# Designing a minibinder against a ParE-like toxin domain

The binder covers a surface formed by the target's N-terminal strand and the two helices that follow it, where a hydrophobic patch is bordered by charged side chains. The target is a ParE-like toxin domain-containing protein from a bacterial type II toxin-antitoxin system. All structures and binding outcomes here come from computation, not measurement.

Target sequence: MNINFSPRFKRAYKKLPPRIQDDFDKQMKVFMRNPNHPSLKTHKLKGRLQECFVFRLQNGYRVLFDFIASDSVDLLDAGSHDIYKKR

Starting binder, 65 residues: SEEIRRYWRERLARMSEAELARFIREAMRIYFAGSEEGGKGLSEEELADLKAIINMAFAFYAASP

Computed backbone of the complex, before any changes:
């Protein structure tokens, strides 16, 4: 699987608490094996984000992403509940 | 550069889970700093290579027990 980091994701990742950055790196181990692994709580969004998905991190953080192809994903944003308000 | 990517693929394949985790954290730090600082440290080719290396590291990390 090929992972792309959007400019917005890069800025958001740098603002995450260090513990959440560590969690992201660990959760990528699971995500790369299976984006739909139950521990990720992956789900498709509705409304204006209806083509996007989210997977969960610790402490109410989450990662917004989109499948570009069967073997590629675009990481679009990361943060708390507020990521939904900006899109 | 395919030469640099082949070199790191071979190195990453030999790393333990702990070594991969440490490598990924450092590589991500460098990549994100380099892509925002506007030519400070890394060229476009170097950033593209580092992105590819990070992707390989995640793939090996996912494959580790």
């Amino acid at each position: 699987m090929n992972i792309n980091f959007s400019p917005r994701f890069k800025r958001a990742y740098k603002k995450l608490p260090p513990r959440i950055q560590d969690d992201f790196d660990k959760q990528m181990k699971v995500f790369m094996r299976n984006p739909n692994h139950p521990s990720l709580k992956t789900h498709k969004l509705k409304g204006r984000l209806q083509e996007c998905f989210v997977f969960r991190l610790q402490n109410g953080y989450r990662v917004l992403f989109d499948f570009i192809a069967s073997d590629s994903v675009d990481l679009l944003d990361a943060g708390s509940h507020d990521i939904y308000k900006k899109r | 550069s395919e030469e640099i990517r082949r070199y790191w693929r071979e190195r990453l394949a030999r790393m333990s889970e702990a070594e991969l985790a440490r490598f990924i954290r450092e590589a991500m730090r460098i990549y994100f700093a380099g892509s925002e600082e506007g030519g400070k440290g890394l060229s476009e080719e170097e950033l593209a290579d580092l992105k590819a290396i990070i992707n390989m590291a995640f793939a090996f990390y996912a494959a580790s027990p």

The binder's second helix lies over target Phe5, Phe9 and Tyr13, while its third runs from target Ile3 toward Met32 and Arg33. Each round alters the working design, the best so far, beginning with this sequence.

## 1. M28D + E36Q

M28D + E36Q gives a large predicted loss. In the working design, binder Met28 rests against target Phe5, Tyr13 and Phe24, and binder Glu36, in a loop, forms a salt bridge with target Lys14. The variant cannot be placed reliably. Burying a carboxylate among aromatic rings is a likely cost, though the two changes are not separated.

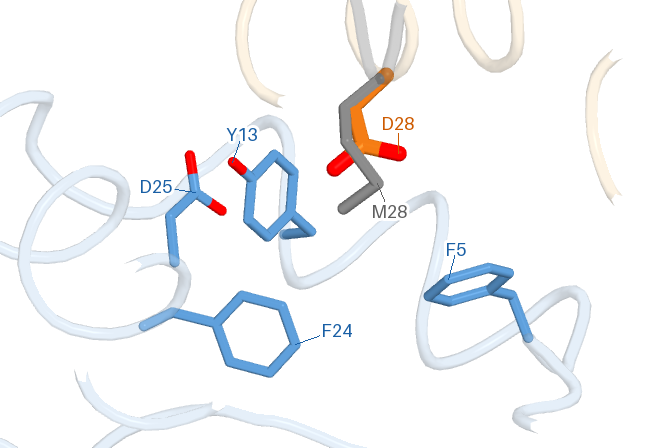
M28D laid onto the earlier pose near target Phe5, Tyr13 and Phe24, with the old side chain gray, the new one orange and target residues blue. These views use one predicted model apiece and draw its polar contacts as dashes; the text goes by what most predictions agree on, which may be fewer bonds.

## 2. N55Y + F58W

N55Y + F58W also brings a large predicted loss. On the binder's third helix, Asn55 normally hydrogen-bonds to the backbone of target Ile3, and Phe58 covers target Met28 and Met32. No dependable pose emerges. Two larger side chains on one helix face may crowd the interface.

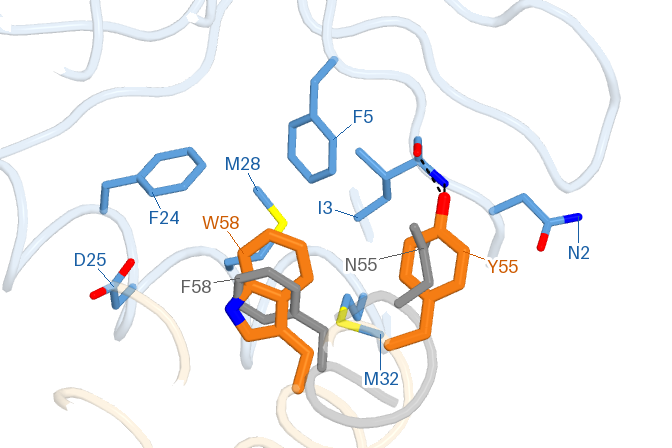
N55Y + F58W beside target Asn2, Ile3, Met28 and Met32.

## 3. M28R + S64A

The result of M28R + S64A is a predicted loss. Binder Arg28 hydrogen-bonds to target Tyr13 and pairs with Asp25, but gives up methionine's contacts with target Phe5 and Phe24. Binder Ala64 keeps the backbone bonds to target Lys29 and Arg33. The new polar contacts probably do not repay the lost hydrophobic packing.

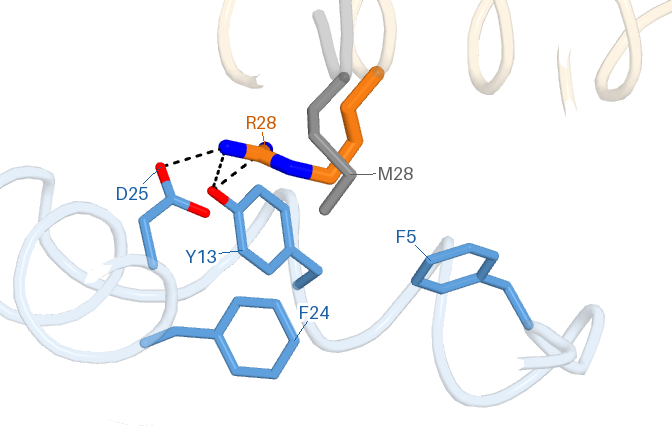
M28R among target Phe5, Tyr13, Phe24 and Asp25.

## 4. A18S + Y61Q

A18S + Y61Q produces a predicted loss. Binder position 18 has no lasting target contact in either form. Binder Gln61 still lies against target Lys29, but neighbouring Ala62 loses touch with target Met32. Glutamine may support this end less well than a ring does, or serine may weaken the second helix.

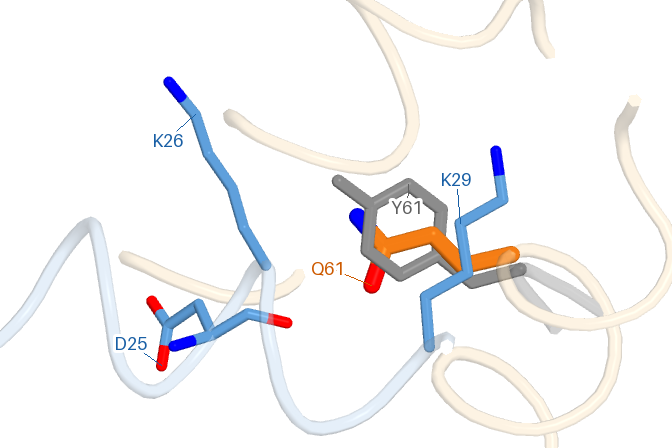
Y61Q near target Asp25, Lys26 and Lys29.

## 5. R25K + N55T

With R25K + N55T comes a predicted loss. Binder Lys25 preserves the salt bridge to target Asp22. Binder Thr55 touches target Asn2 but lacks asparagine's hydrogen bond to the Ile3 backbone. Threonine's short, branched side chain plausibly cannot reach that part of the strand.

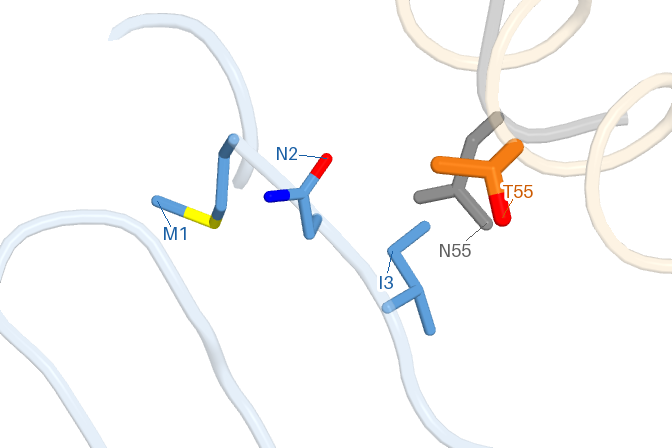
N55T beside target Met1, Asn2 and Ile3.

## 6. A62D + A63Q

For A62D + A63Q, the predicted loss is large. Binder Ala62 originally sits against target Met32 and bonds through its backbone to target Arg33, which binder Ala63 only grazes. The variant has no trustworthy pose. A charged group probably suits the spot beside methionine less well than a methyl does.

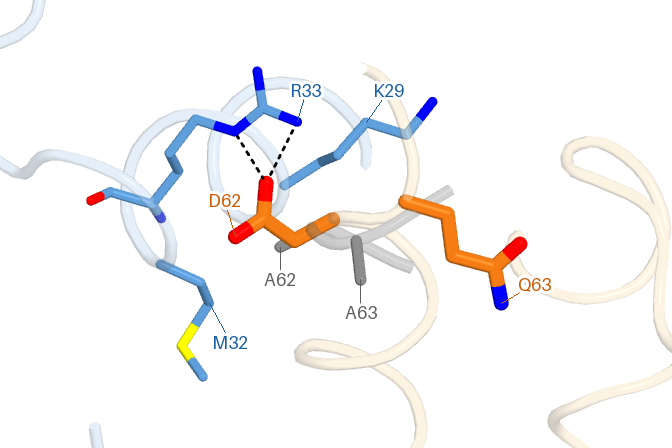
A62D + A63Q near target Lys29, Met32 and Arg33.

## 7. R25L + F58I

R25L + F58I leads to a predicted loss, and the binder shifts. Its Leu25 lies on target Asp25 and Lys29 instead of bridging to Asp22, while its Ile58 meets target Met1, Ile3 and Met32. Binder Met28 leaves target Tyr13 and Phe24, a cost that new salt bridges elsewhere apparently do not offset.

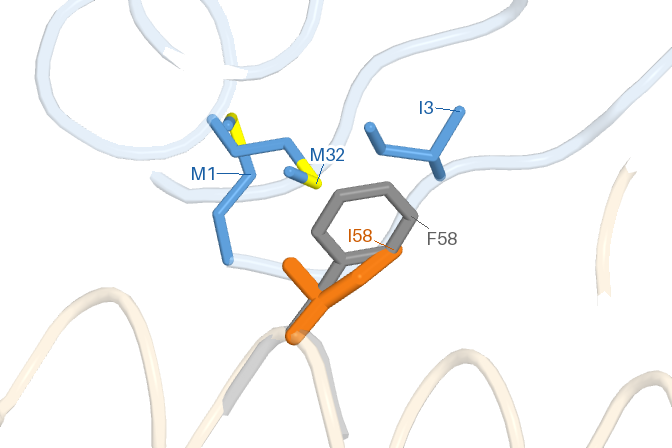
F58I near target Met1, Ile3 and Met32, with the old binder laid onto the new pose.

## 8. F32M + N55Y

A predicted loss follows F32M + N55Y. Binder Met32 reaches the same target residues as phenylalanine, namely Phe5, Phe9, Lys10, Tyr13 and Lys14, though a flexible chain may fill the space less well. Binder Tyr55 bonds to the backbone of target Met1 in place of Ile3, and binder Lys51 stops packing against target Asn4.

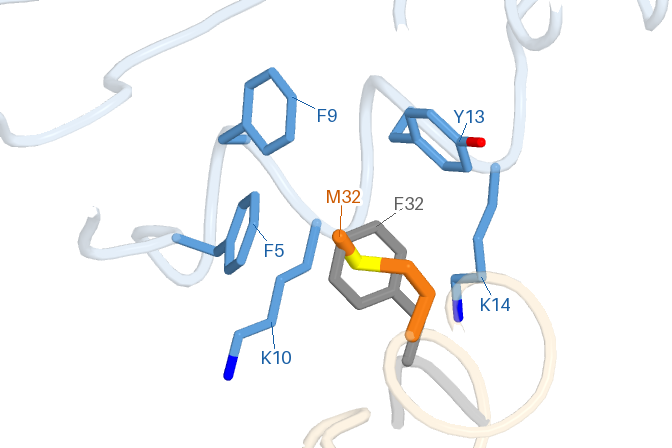
F32M among target Phe5, Phe9, Lys10, Tyr13 and Lys14.

## 9. R25K + E36Q

R25K + E36Q leaves predicted binding about level and is not kept. Binder Lys25 holds the bridge to target Asp22. Binder Gln36 replaces the salt bridge to target Lys14 with a hydrogen bond and also touches Arg11. This tolerance suggests that M28D and N55T drive the losses in rounds 1 and 5.

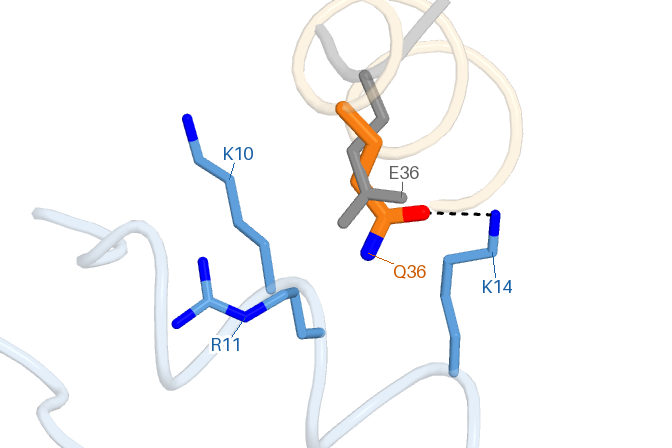
E36Q beside target Lys10, Arg11 and Lys14.

## 10. A62Y + P65E

A62Y + P65E causes a large predicted loss, with no reliable placement. The changes replace the binder's small contact with target Met32 and its terminal proline, whose backbone bonds to target Lys29. Tyrosine may be too bulky where the helix approaches so closely, although the glutamate could contribute.

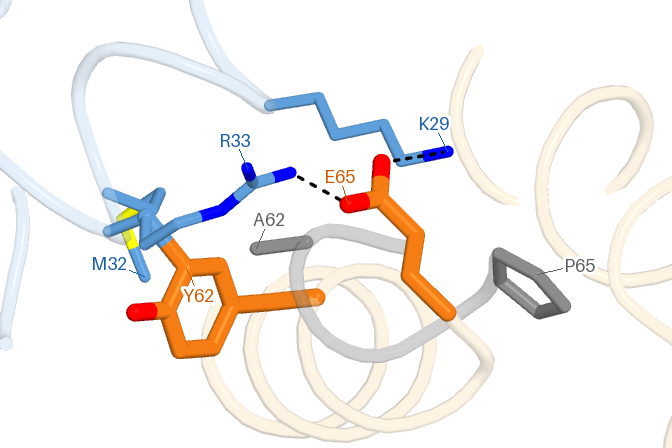
A62Y + P65E near target Lys29, Met32 and Arg33.

## 11. N55H + F58A

The pair N55H + F58A yields a large predicted loss, and the pose is uncertain. Alanine removes the binder's ring from target Met28 and Met32, probably leaving a gap. Histidine may also fail to reproduce asparagine's bond to the backbone of target Ile3.

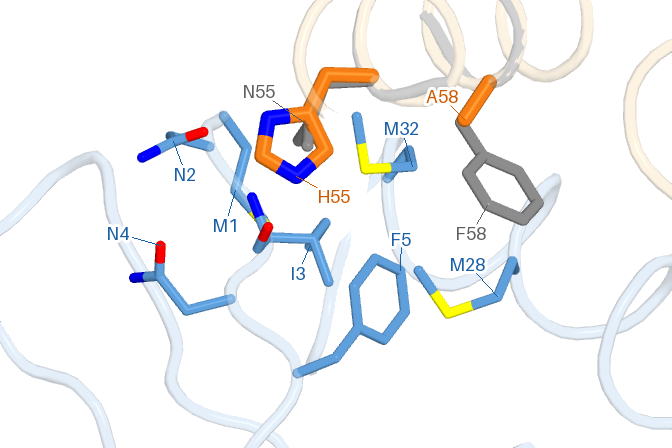
N55H + F58A laid onto the earlier pose near target Ile3, Met28 and Met32.

## 12. F58L + A59N

F58L + A59N gives a large predicted gain and becomes the working design. Binder Leu58 keeps contact with target Met32 and trades target Met28 for Ile3. Where binder Ala59 only brushes target Met32, Asn59 hydrogen-bonds to the backbone of Met1. Binder Arg25 also adds a salt bridge to target Asp25. Leucine may fit better between strand and helix while asparagine secures the target's N-terminus, but neither change can be credited alone.

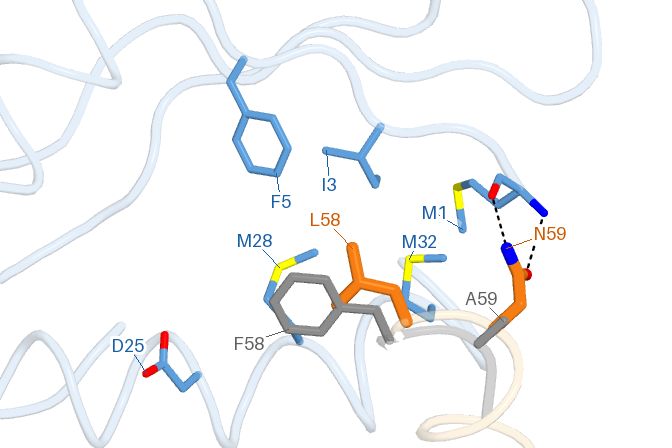
F58L + A59N near target Met1, Ile3, Met28 and Met32.

## 13. Y31N + F32Y

Against the new working design, Y31N + F32Y shows a large predicted loss. Binder Asn31 hydrogen-bonds to target Lys10 but no longer covers Phe5. Binder Tyr32 touches target Lys10, Tyr13 and Lys14, leaving Phe5 and Phe9. Both changes add polarity at the aromatic patch, and uncovering it is the likely penalty.

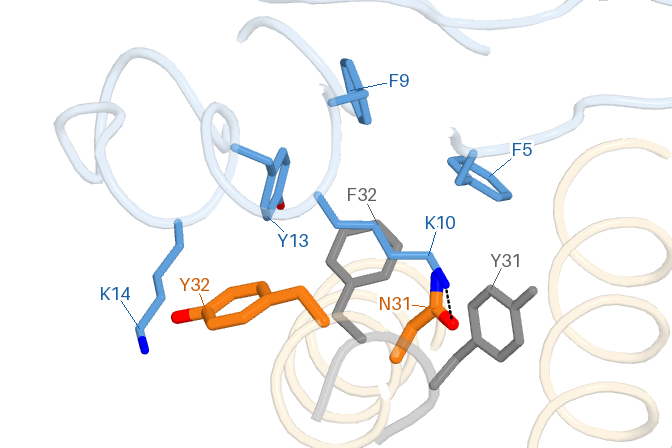
Y31N + F32Y among target Phe5, Phe9, Lys10 and Tyr13.

## 14. E17D + N55D

E17D + N55D results in a large predicted loss. Binder Asp17 retains the salt bridge to target Lys29 but not the packing. Binder Asp55 loses the hydrogen bonds to target Asn2 and the Ile3 backbone, plausibly because aspartate lacks the amide's donor group. Farther off, binder Tyr31 lifts away from target Phe5 and Lys10.

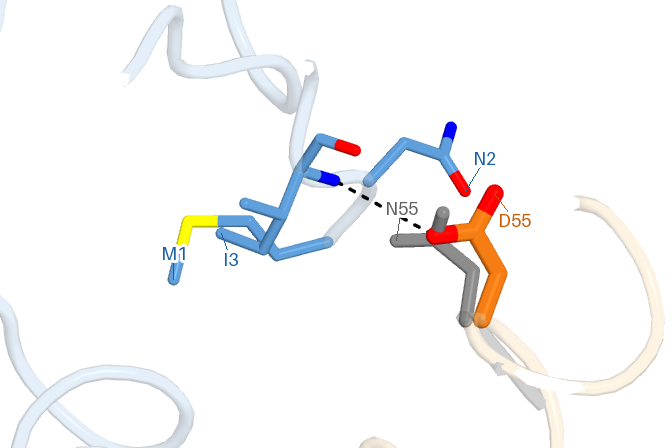
N55D beside target Met1, Asn2 and Ile3.

## 15. K51H + Y61R

K51H + Y61R brings a predicted gain, and both changes join the working design. Binder His51 exchanges lysine's contacts with target Asn4 for a hydrogen bond to the Ile3 backbone and packing against Phe5. Binder Arg61 stays on target Lys29 and adds a bond to the Asp25 backbone. These seem to outweigh a few lost contacts, including that of binder Met28 with target Phe24.

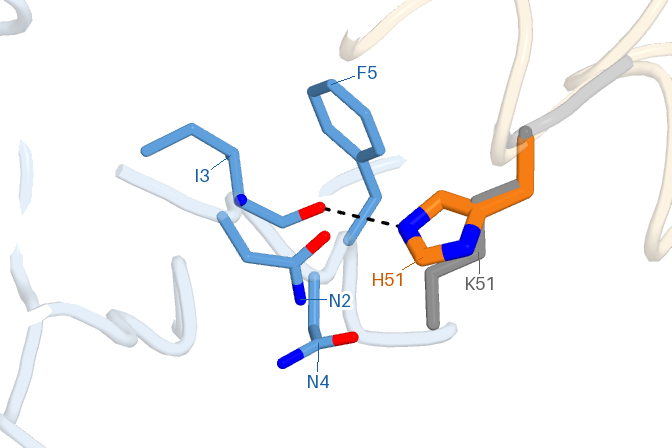
K51H beside target Asn2, Ile3, Asn4 and Phe5.

## 16. A33P + A62E

A large predicted loss accompanies A33P + A62E. Binder Glu62 keeps its contact with target Met32 and even gains a salt bridge to Arg33, so its contacts do not explain the result. Proline probably distorts the binder's second helix: nearby Ser35 loses target Lys10, and binder Arg25 loses its bond to target Tyr13.

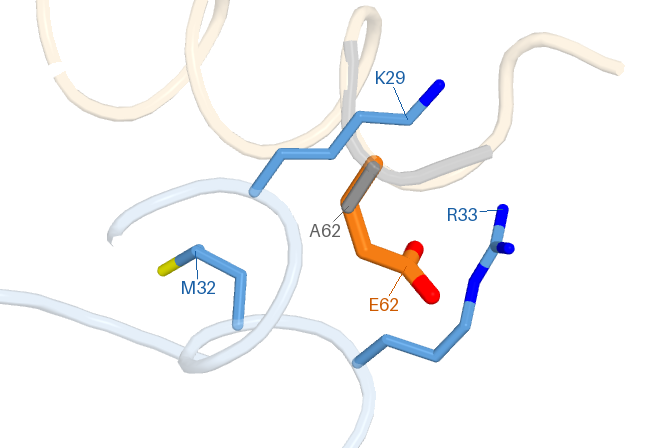
A62E near target Lys29, Met32 and Arg33.

## 17. R29L + A57G

R29L + A57G makes little predicted difference, so the working design stands. Binder Leu29 reaches target Tyr13, whereas arginine has no persistent partner, and binder position 57 stays out of contact. The added packing may be too peripheral to matter, or glycine's flexibility in the helix may cancel it.

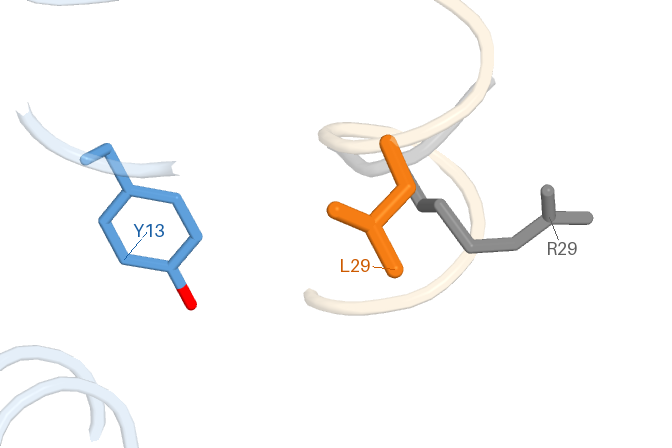
R29L beside target Tyr13.

## 18. R29L + R61F

The prediction is essentially unchanged for R29L + R61F, which is not adopted. Binder Leu29 only skims target Tyr13 here. Binder Phe61 rests on target Lys29 without arginine's bond to the Asp25 backbone, while binder Met28 regains target Phe5 and Phe24. These effects may balance.

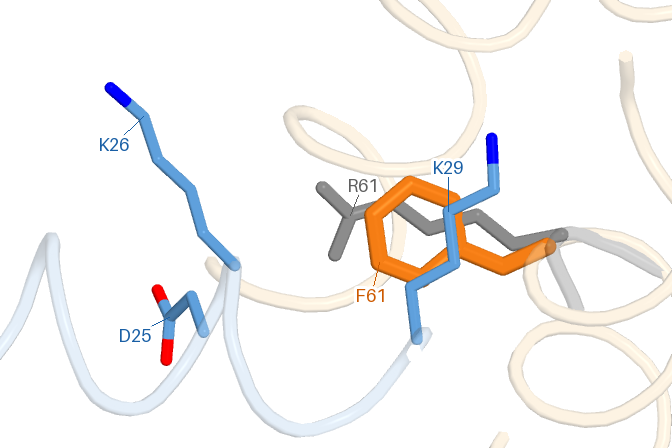
R61F near target Asp25, Lys26 and Lys29.

## 19. A33D + R61F

A33D + R61F is predicted to be about neutral and is set aside. Binder Asp33 turns a glancing contact with target Lys14 into a salt bridge, perhaps worth little so close to solvent. Binder Phe61 again lies on target Lys29, suggesting that arginine's extra hydrogen bond is dispensable.

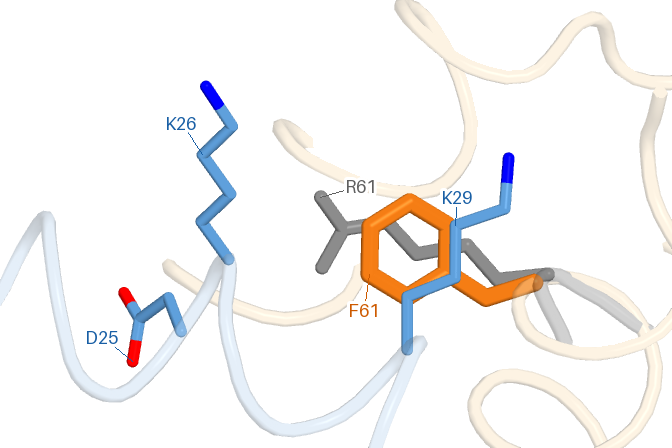
R61F alongside target Asp25, Lys26 and Lys29.

## The final design and what the target wants

The best design comes from round 15. It carries K51H + F58L + A59N + Y61R and shows a large predicted gain over the start, with a confidently modelled interface.

Final sequence: SEEIRRYWRERLARMSEAELARFIREAMRIYFAGSEEGGKGLSEEELADLHAIINMALNFRAASP

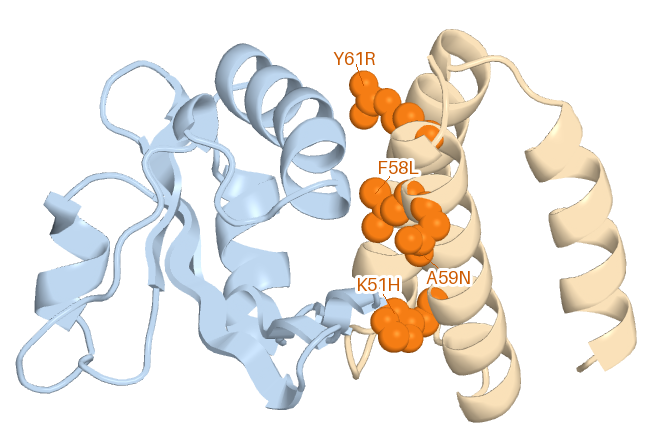
The final complex, with the target pale blue, the binder pale orange and side chains that differ from the start as orange spheres.

On the binder's second helix, the predictions favor hydrophobic cover from Met28, Tyr31 and Phe32 over target Phe5, Phe9 and Tyr13. Around them, binder Glu17, Arg25 and Glu36 complement target Lys29, Asp22 and Lys14 respectively, with lysine tolerated at 25 and glutamine at 36.

On the third helix, they favor side chains that hydrogen-bond to the target's N-terminal backbone: His51, Asn55 and Asn59. Beside these, they favor leucine at 58 (tested only with Asn59), a small alanine at 62 against target Met32, and arginine or an aromatic ring at 61 along target Lys29.

Because changes come in pairs, individual blame remains an inference. Still, the predictions argue against charge at binder position 28, added polarity at 31 and 32, replacing Asn55, very large or very small residues at 58, enlarging Ala62, and proline within the second helix. Extra salt bridges appear to be no substitute for hydrophobic fit and hydrogen bonds to the target's strand.